The starting design was an antibody Fv set against a helix-turn-helix domain protein from Treponema.

Target sequence: MTNEEIHRYVIEKIRLARISKGLSQLEVCTRGNFSQSFYTHVESGRNQPSLMTIIRIAEVLETNPREFFPESEIKSKSEIKKEIAALLEAL

Starting design: VH: QITLKESGPTLVKPTQTLTLTCTFSGFSVSNTRFEASWIRQPPGKALEWLASIYWHNFNVNNPSLKSRLTVTKDTSKNQVVLTMTNMDPVDTATYYCARVDTTYGFHGPLDIWGQGTLVTVSS VL: DIQMTQSPSSLSTSVGDRVTITCRASQDIIDDLAWYQQKPGKAPKLLIYAADSLESGVASRFSGSGSGTDFTFTISSLQPEDVATYFCQQYVDLPFTFGQGTKLEIK

Predicted starting complex, target first:
Amino acid sequence: MTNEEIHRYVIEKIRLARISKGLSQLEVCTRGNFSQSFYTHVESGRNQPSLMTIIRIAEVLETNPREFFPESEIKSKSEIKKEIAALLEAL
Amino acid sequence: QITLKESGPTLVKPTQTLTLTCTFSGFSVSNTRFEASWIRQPPGKALEWLASIYWHNFNVNNPSLKSRLTVTKDTSKNQVVLTMTNMDPVDTATYYCARVDTTYGFHGPLDIWGQGTLVTVSS
Amino acid sequence: DIQMTQSPSSLSTSVGDRVTITCRASQDIIDDLAWYQQKPGKAPKLLIYAADSLESGVASRFSGSGSGTDFTFTISSLQPEDVATYFCQQYVDLPFTFGQGTKLEIK
């Protein structure tokens, strides 16, 4: 995944978690002491949140912050060997 | 040219499940900026947002409809599918699918709409 | 939920007249507001997004303004093909909500 794809993934997971808790953006702002414009721009993708911002959001949502991130691909030994072979061929 | 077309039954009996399909042409539902919404309009009334689906198959539903809605994506057919359970005469409406313009953010307006399909719920 | 209230609910005016429609949000939506045109039996068509940005291919007689809670849609010189219902919509928070519509007719 590219950095932009990871950013969008994280924000979509935050939004889903907020909605599942029945919280509006304004309620998240009140509980987490965020300005409304800052938080709205986090969810719209206009602001890239810091790690500490993500942790504060997770605390407000009572959610483990790791649930907002995509799982690492766990590649098999054969998949890793195939990728190494392809990179060596490109040299 | 990007186009959307809704398909499915036009008459449904109360308590039945409605399944509607939105077929995309000229734009892939696998695109990493893909987002689509289902909207309905009861005759002579305001538009109501039902649900949205994202490129990762995450979806959000209108809370007023709770668990009645399921939205899925079929990448092999380039389609989005809405399922709505326990239909009632008050659900009679024209149902639209629409693309969300995500050029300027992770939210956006509905820039391309399907033609809509009228679904009547009656015995 | 964010309620969107349009005014007026209907309007009858003459070709060439300036048309103004307002939309009020029940809370601050910054500028995440769209305007749609819907002709009878047709799907809505996006005209304005981000409160004041004209959608590609839309006639320049259409414009929007405002921010926060109060928004205005304007047709600078009404044409016969502009007979339609016009809706505002907020896209800041879920559920996304629409105004009740303004029906525009020609005298």
């Amino acid at each position: 995944m590219t950095n932009e794809e990871i950013h969008r993934y994280v924000i979509e997971k935050i939004r889903l978690a907020r909605i599942s808790k029945g919280l509006s953006q304004l309620e998240v702002c009140t509980r987490g002491n965020f300005s409304q414009s800052f938080y709205t721009h986090v969810e719209s993708g206009r602001n890239q949140p810091s790690l500490m911002t993500i942790i504060r959001i997770a605390e407000v949502l009572e959610t483990n912050p790791r649930e907002f991130f995509p799982e690492s691909e766990i590649k098999s030994k054969s998949e890793i060997k195939k990728e190494i072979a392809a990179l060596l061929e490109a040299l | 040219q990007i186009t959307l077309k809704e398909s499915g039954p036009t008459l449904v009996k109360p308590t039945q499940t409605l399944t509607l399909t939105c077929t995309f042409s000229g734009f892939s539902v696998s695109n990493t900026r893909f987002e689509a919404s289902w909207i309905r309009q009861p005759p002579g009334k305001a538009l109501e947002w039902l649900a949205s689906i994202y490129w990762h198959n995450f979806n959000v539903n209108n809370p007023s409809l709770k668990s009645r809605l399921t939205v899925t994506k079929d990448t092999s057919k380039n389609q989005v599918v809405l399922t709505m359970t326990n239909m009632d005469p008050v659900d009679t409406a024209t149902y639209y699918c629409a693309r969300v313009d995500t050029t300027y953010g992770f939210h956006g307006p509905l820039d391309i709409w399907g033609q809509g399909t009228l679904v009547t719920v009656s015995s | 939920d964010i309620q969107m209230t349009q005014s007026p609910s209907s309007l009858s005016t003459s070709v060439g007249d300036r048309v103004t429609i307002t939309c009020r949000a029940s809370q601050d939506i910054i500028d995440d507001l769209a305007w749609y045109q819907q002709k009878p039996g047709k799907a809505p068509k996006l005209l304005i997004y981000a409160a004041d940005s004209l959608e590609s291919g839309v006639a320049s007689r259409f414009s929007g303004s405002g921010s926060g809670t109060d928004f205005t849609f304007t047709i600078s010189s009404l044409q016969p093909e502009d007979v339609a219902t016009y809706f505002c919509q907020q896209y800041v928070d879920l559920p996304f909500t629409f105004g009740q519509g303004t029906k525009l007719e020609i005298k």

Numbering is sequential along each chain; binder residues are marked VH or VL, and unmarked residues belong to the target. VH lay along the target's first helix, from Glu4 to Leu16, with CDR-H3 reaching across to Ser44. VL covered Arg18, Gln25 and the stretch from Gln36 to Arg46. All structures and binding changes described here were computed, and none was measured.

## Variant 1: VL Asp93Ser

Taken alone, VL Asp93Ser was predicted to bind less tightly than the starting design. In CDR-L3, the aspartate had formed a salt bridge with Arg18, rested against Gln25 and hydrogen-bonded to its backbone. The serine variant could not be placed reliably, so loss of the charge pair was only a plausible explanation.

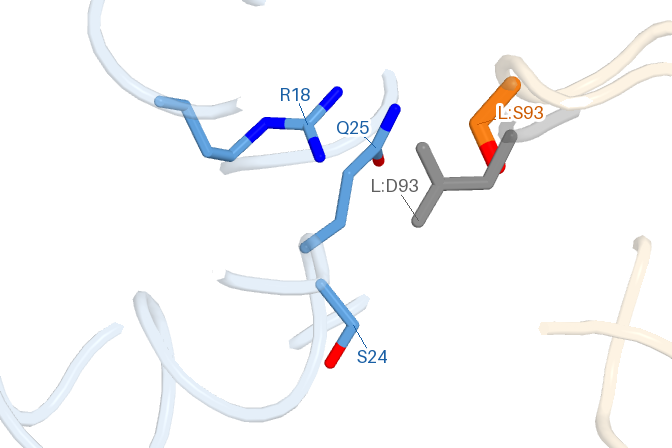
VL Asp93Ser is overlaid on the earlier pose, with the old side chain gray, the new one orange, and target Arg18, Ser24 and Gln25 blue. Each close-up shows one of several predicted models, with close polar atoms joined by dashes; the text goes by what most predictions agree on, which may be fewer bonds.

## Variant 2: VH Phe106His

Set against the starting design, VH Phe106His underperformed in predicted binding. This CDR-H3 phenylalanine had nestled among His7, Arg8, Ile11, Ser44 and Gly45, with a backbone hydrogen bond to Ser44. No dependable structure emerged for histidine, but its smaller, more polar ring may have suited that site poorly.

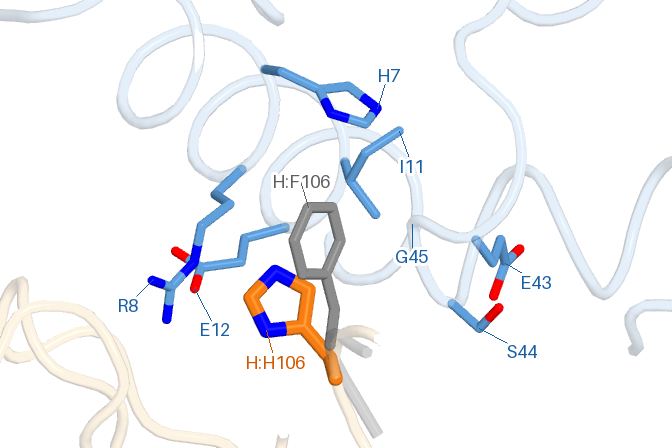
VH Phe106His is shown among target His7, Arg8, Ile11 and Ser44.

## Variant 3: VH Phe106Thr and His107Arg

On this prediction, VH Phe106Thr with VH His107Arg weakened binding. The pair removed both the phenyl ring beside Ile11 and a histidine that had touched and hydrogen-bonded to Arg15. Lost packing or repulsion between the arginines could have contributed, but the binding geometry was uncertain and the effects could not be separated.

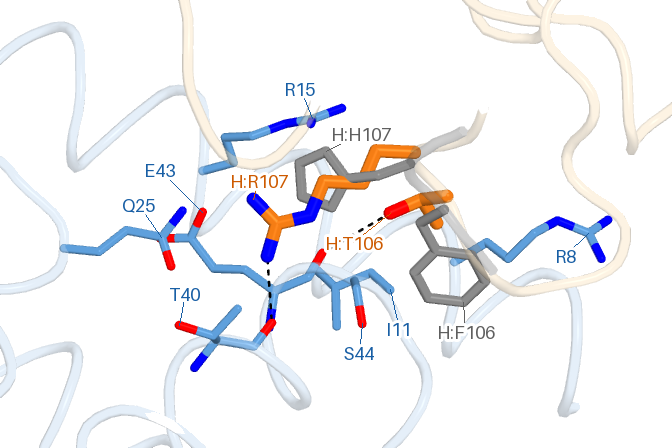
VH Phe106Thr and VH His107Arg appear with target Arg8, Ile11, Arg15 and Ser44.

## Variant 4: VH Thr32Phe and Thr102Met

The variant carrying VH Thr32Phe and VH Thr102Met behaved as an improved binder in the model and became the best design so far. In CDR-H1, phenylalanine kept threonine's contact with Glu5 and its backbone hydrogen bond to Arg8, while adding packing against Glu4 and Arg8. In CDR-H3, methionine settled against Arg8, which threonine had only grazed.

The larger side chains probably covered the hydrocarbon parts of these charged residues better, although neither could be credited alone. The gain came despite VH Phe106 losing its packing against Ser44 and Gly45, and VH His107 its hydrogen bond to Arg15.

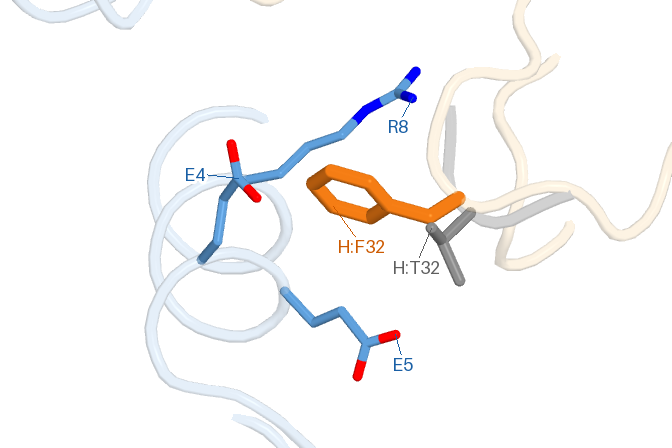
VH Thr32Phe is shown beside target Glu4, Glu5 and Arg8.

## Variant 5: VH Phe32Arg and VL Asp28Ser

Taken together, VH Phe32Arg and VL Asp28Ser were expected to give looser binding than the best design so far. Arginine gained a salt bridge with Glu5 but gave up the ring's packing against Glu4 and Arg8. In CDR-L1, serine kept the backbone hydrogen bond to Gln36 but no longer leaned against it. Lost packing may have outweighed the new charge pair, with either replacement potentially responsible.

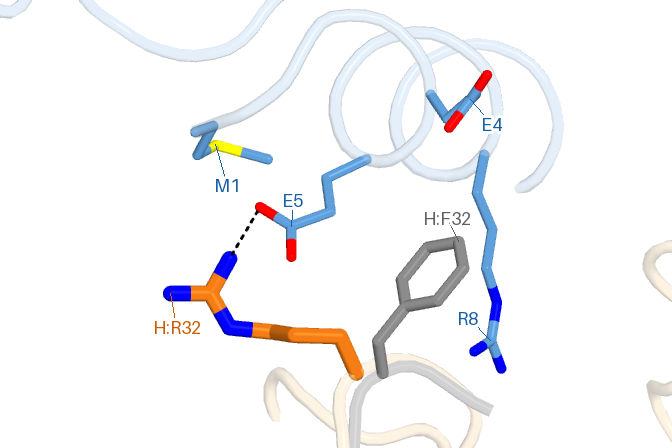
VH Phe32Arg appears with target Met1, Glu4, Glu5 and Arg8.

## Variant 6: VH Glu35Tyr and VL Val92Gln

The pairing of VH Glu35Tyr and VL Val92Gln fell short of the best design so far in computed binding. The CDR-H1 glutamate had formed a salt bridge with Arg8, whereas tyrosine only brushed Arg8 and Arg15. Glutamine in CDR-L3 preserved valine's contacts with Gln25 and Thr40. The lost salt bridge was therefore the likelier cause, though neither replacement was tested alone.

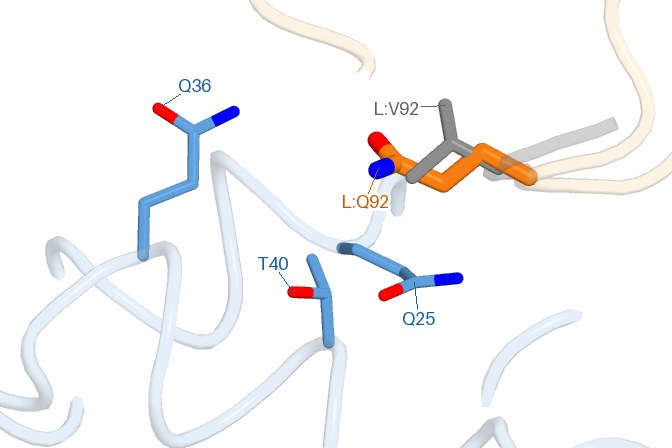
VL Val92Gln is shown near target Gln25, Gln36 and Thr40.

## Variant 7: VL Gln27Tyr

By this prediction, VL Gln27Tyr made binding little different, and it was not kept. Tyrosine lay against Leu26, which the CDR-L1 glutamine had scarcely reached. The added contact brought no evident benefit, perhaps because it was peripheral.

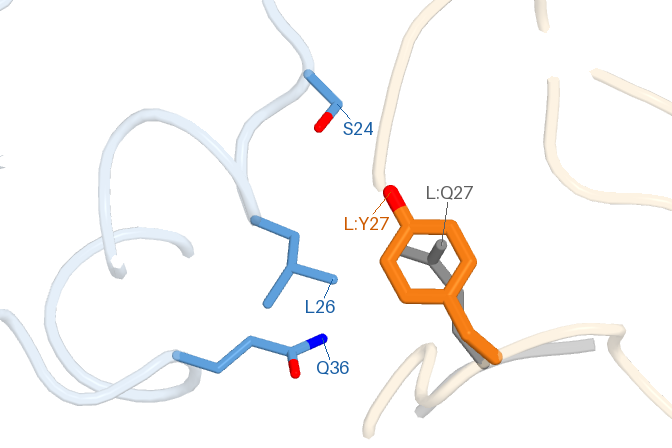
VL Gln27Tyr appears beside target Ser24, Leu26 and Gln36.

## Variant 8: VH Tyr54Asp

Variant VH Tyr54Asp was modelled as a compromised binder relative to the best design so far. The CDR-H2 tyrosine had rested on Glu12 and hydrogen-bonded to Arg15. Aspartate exchanged these contacts for a salt bridge with Arg8, bringing its negative charge close to Glu12. Repulsion and loss of the ring probably cost more than the bridge returned.

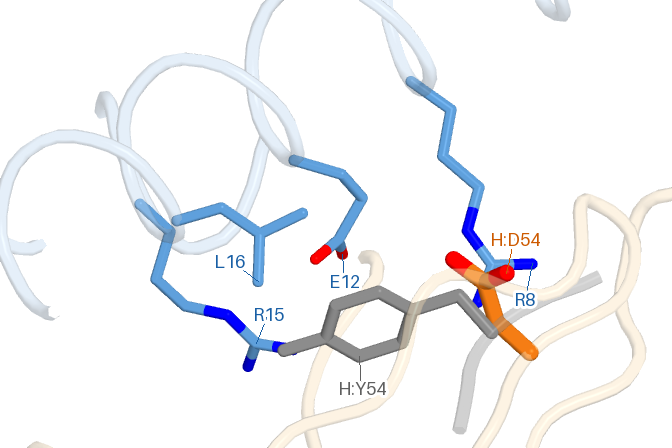
VH Tyr54Asp is shown with target Arg8, Glu12, Arg15 and Leu16.

## Variant 9: VL Asp28Phe

On its own, VL Asp28Phe was predicted to bind about as tightly as the best design so far, and was not carried forward. Phenylalanine still lay against Gln36, but the backbone hydrogen bond disappeared. This suggested that neither that bond nor the negative charge was essential.

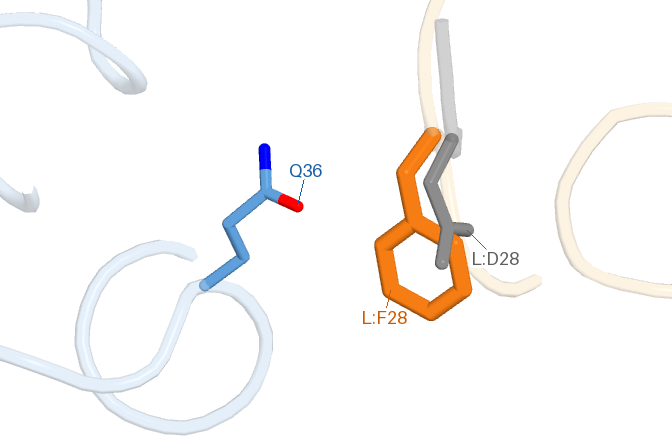
VL Asp28Phe appears next to target Gln36.

## Variant 10: VH Phe106Trp

In computed binding, VH Phe106Trp roughly matched the best design so far, and phenylalanine stayed. Tryptophan retained the packing against Glu4, Arg8 and Ile11 and the backbone bond to Ser44. It also reached Gly45 and traded packing on His7 for a hydrogen bond, while VH Phe32 lost its packing against Arg8. Given the histidine result, the site seemed to prefer a large, mostly nonpolar ring.

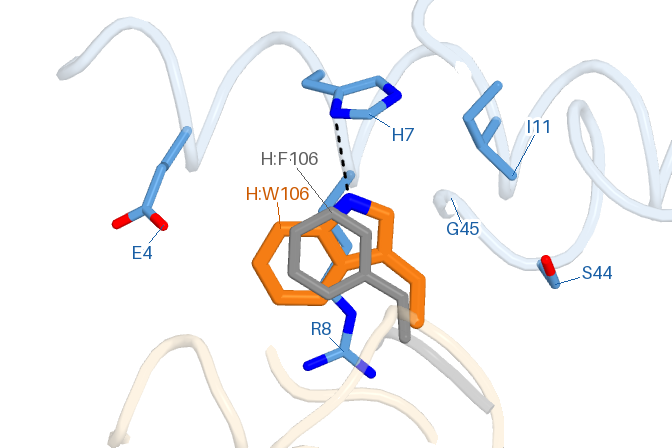
VH Phe106Trp is shown among target Glu4, His7, Arg8, Ile11, Ser44 and Gly45.

## Variant 11: VH Tyr54His

On this prediction, VH Tyr54His left binding about the same, and it was not adopted. Histidine stayed against Glu12 and hydrogen-bonded to it, in place of tyrosine's bond to Arg15. Unlike aspartate, both residues offered a ring and a hydrogen-bond donor, which may explain their fit beside a glutamate.

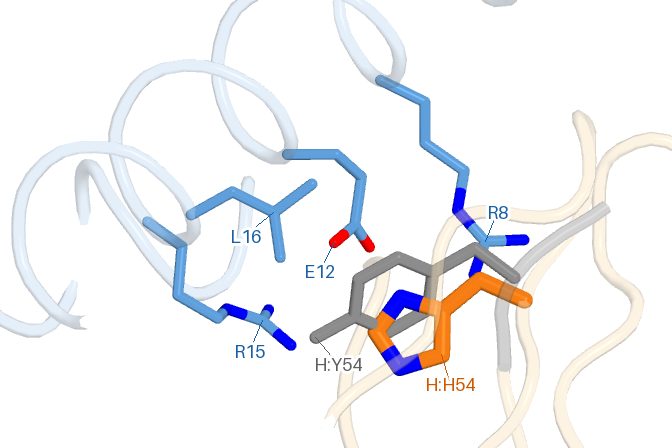
VH Tyr54His appears with target Arg8, Glu12, Arg15 and Leu16.

## Variant 12: VH Phe106Pro

Variant VH Phe106Pro behaved in the model as a far weaker binder than the best design so far. Proline removed the aromatic ring that had lain against Glu4, His7, Arg8 and Ile11. Its constrained backbone, lacking an amide hydrogen, might also have disrupted the bond to Ser44, but there was no trustworthy structure to confirm this.

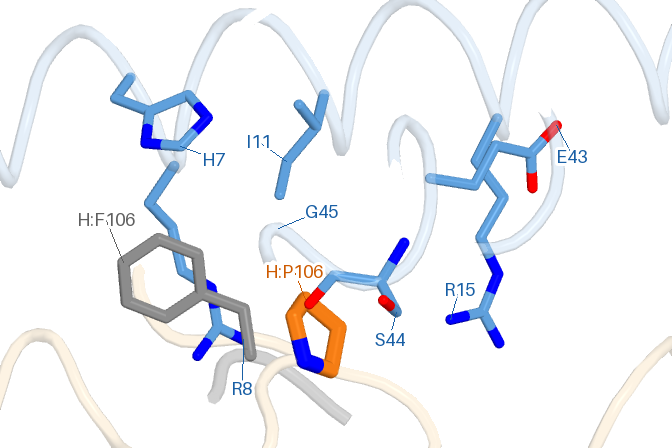
VH Phe106Pro is shown near target His7, Arg8, Ile11 and Ser44.

## Variant 13: VL Val92Thr

Taken alone, VL Val92Thr was expected to bind about as well as the best design so far, and valine remained. Threonine kept the backbone hydrogen bond to Gln25 but lost the packing against Thr40, which apparently contributed little.

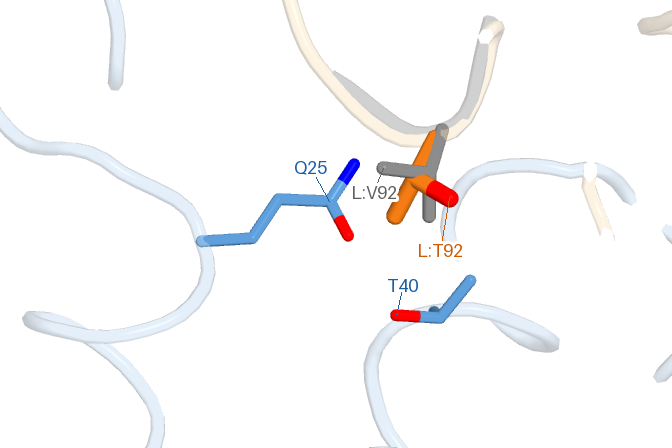
VL Val92Thr appears with target Gln25 and Thr40.

## Variant 14: VL Asp32Tyr

VL Asp32Tyr outperformed the best design so far in predicted binding and was carried forward. The CDR-L1 aspartate had made a salt bridge with Arg46. Tyrosine instead fitted against Thr40, His41, Ser44 and Arg46, hydrogen-bonding to all but Thr40, and VH His107 gained a backbone bond to Ser44. A ring with a polar tip seemed to use this surface more fully than a short acid, while neighboring VL Asp31 still paired with Arg46.

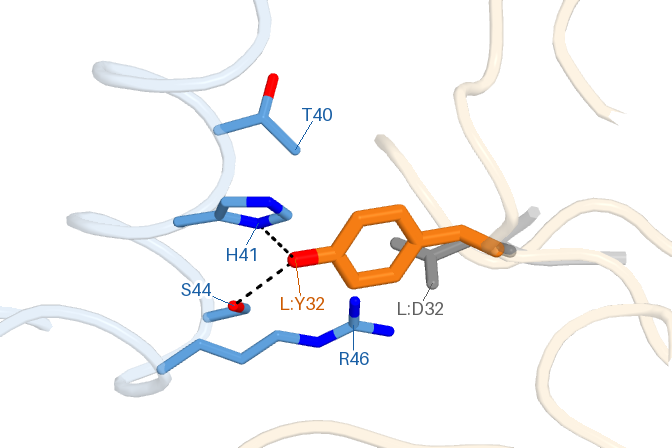
VL Asp32Tyr is shown with target Thr40, His41, Ser44 and Arg46.

## Variant 15: VH Phe58Asp

On this prediction, VH Phe58Asp strengthened binding, and it joined the best design so far. The CDR-H2 phenylalanine had touched Tyr9, Lys13 and Leu16. Aspartate kept the Leu16 contact and formed a salt bridge with Lys13, while VH Glu35 switched partners from Arg8 to Arg15. These charge pairs may have outweighed both the lost ring and the aspartate's closeness to Glu12.

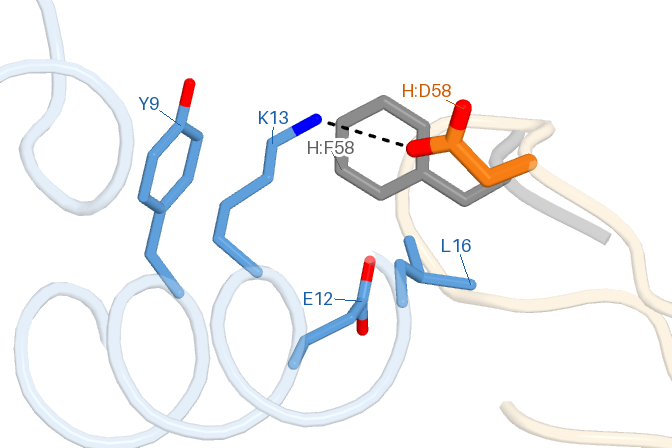
VH Phe58Asp appears beside target Tyr9, Glu12, Lys13 and Leu16.

## Variant 16: VL Ile30Val

Variant VL Ile30Val was modelled as roughly equivalent to the best design so far and was not kept. The shorter CDR-L1 side chain still met Gln36 and Ser37 but no longer reached Thr40. VL Tyr32 gained a hydrogen bond to the Thr40 backbone, possibly compensating.

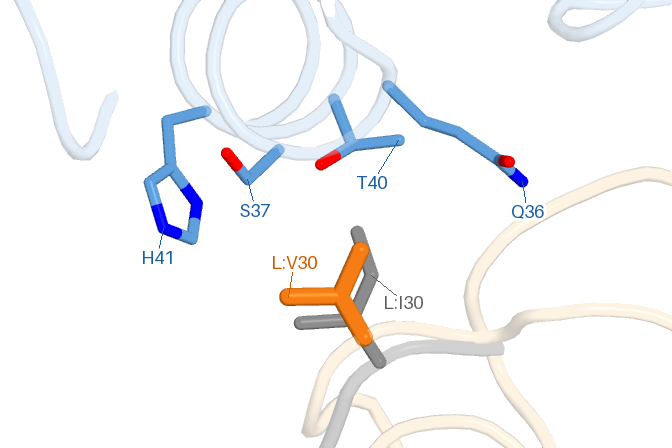
VL Ile30Val is shown with target Gln36, Ser37, Thr40 and His41.

## The best design and what the predictions favored

The best design overall was variant 15, carrying VH Thr32Phe, VH Phe58Asp, VH Thr102Met and VL Asp32Tyr. Its predicted binding was far better than that of the starting design, and its interface was modelled with confidence.

Final design: VH: QITLKESGPTLVKPTQTLTLTCTFSGFSVSNFRFEASWIRQPPGKALEWLASIYWHNDNVNNPSLKSRLTVTKDTSKNQVVLTMTNMDPVDTATYYCARVDMTYGFHGPLDIWGQGTLVTVSS VL: DIQMTQSPSSLSTSVGDRVTITCRASQDIIDYLAWYQQKPGKAPKLLIYAADSLESGVASRFSGSGSGTDFTFTISSLQPEDVATYFCQQYVDLPFTFGQGTKLEIK

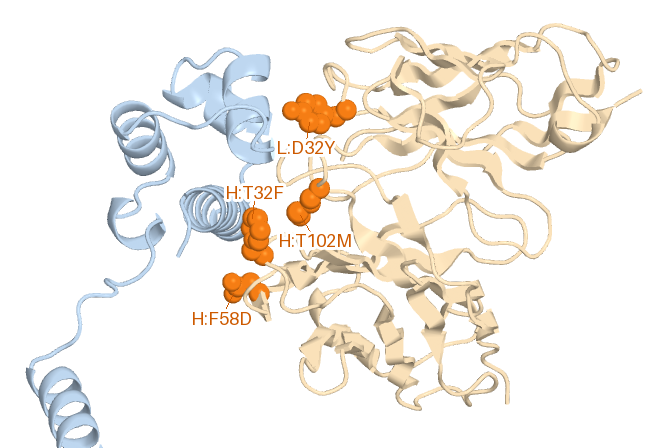
The final complex shows the target in pale blue and the binder in pale orange, with side chains that differ from the start as orange spheres.

Along the target's first helix, the predictions favored a large nonpolar aromatic at VH 106, either phenylalanine or tryptophan, and the bulky pair VH Phe32 and VH Met102 over Glu4, Glu5 and Arg8. They favored tyrosine or histidine at VH 54 beside Glu12 and, across the interface, tyrosine at VL 32 against Thr40, His41, Ser44 and Arg46. Acids were preferred at VL 93 facing Arg18, at VH 58 facing Lys13 and, less certainly, at VH 35. The single replacements at VL 27, 28, 30 and 92 made little difference.

The predictions argued against small or polar residues at VH 106, proline above all, against aspartate at VH 54, and against giving up the acid at VL 93. A new salt bridge did not guarantee better predicted binding, and its value appeared to depend on the neighboring charges and the packing it displaced.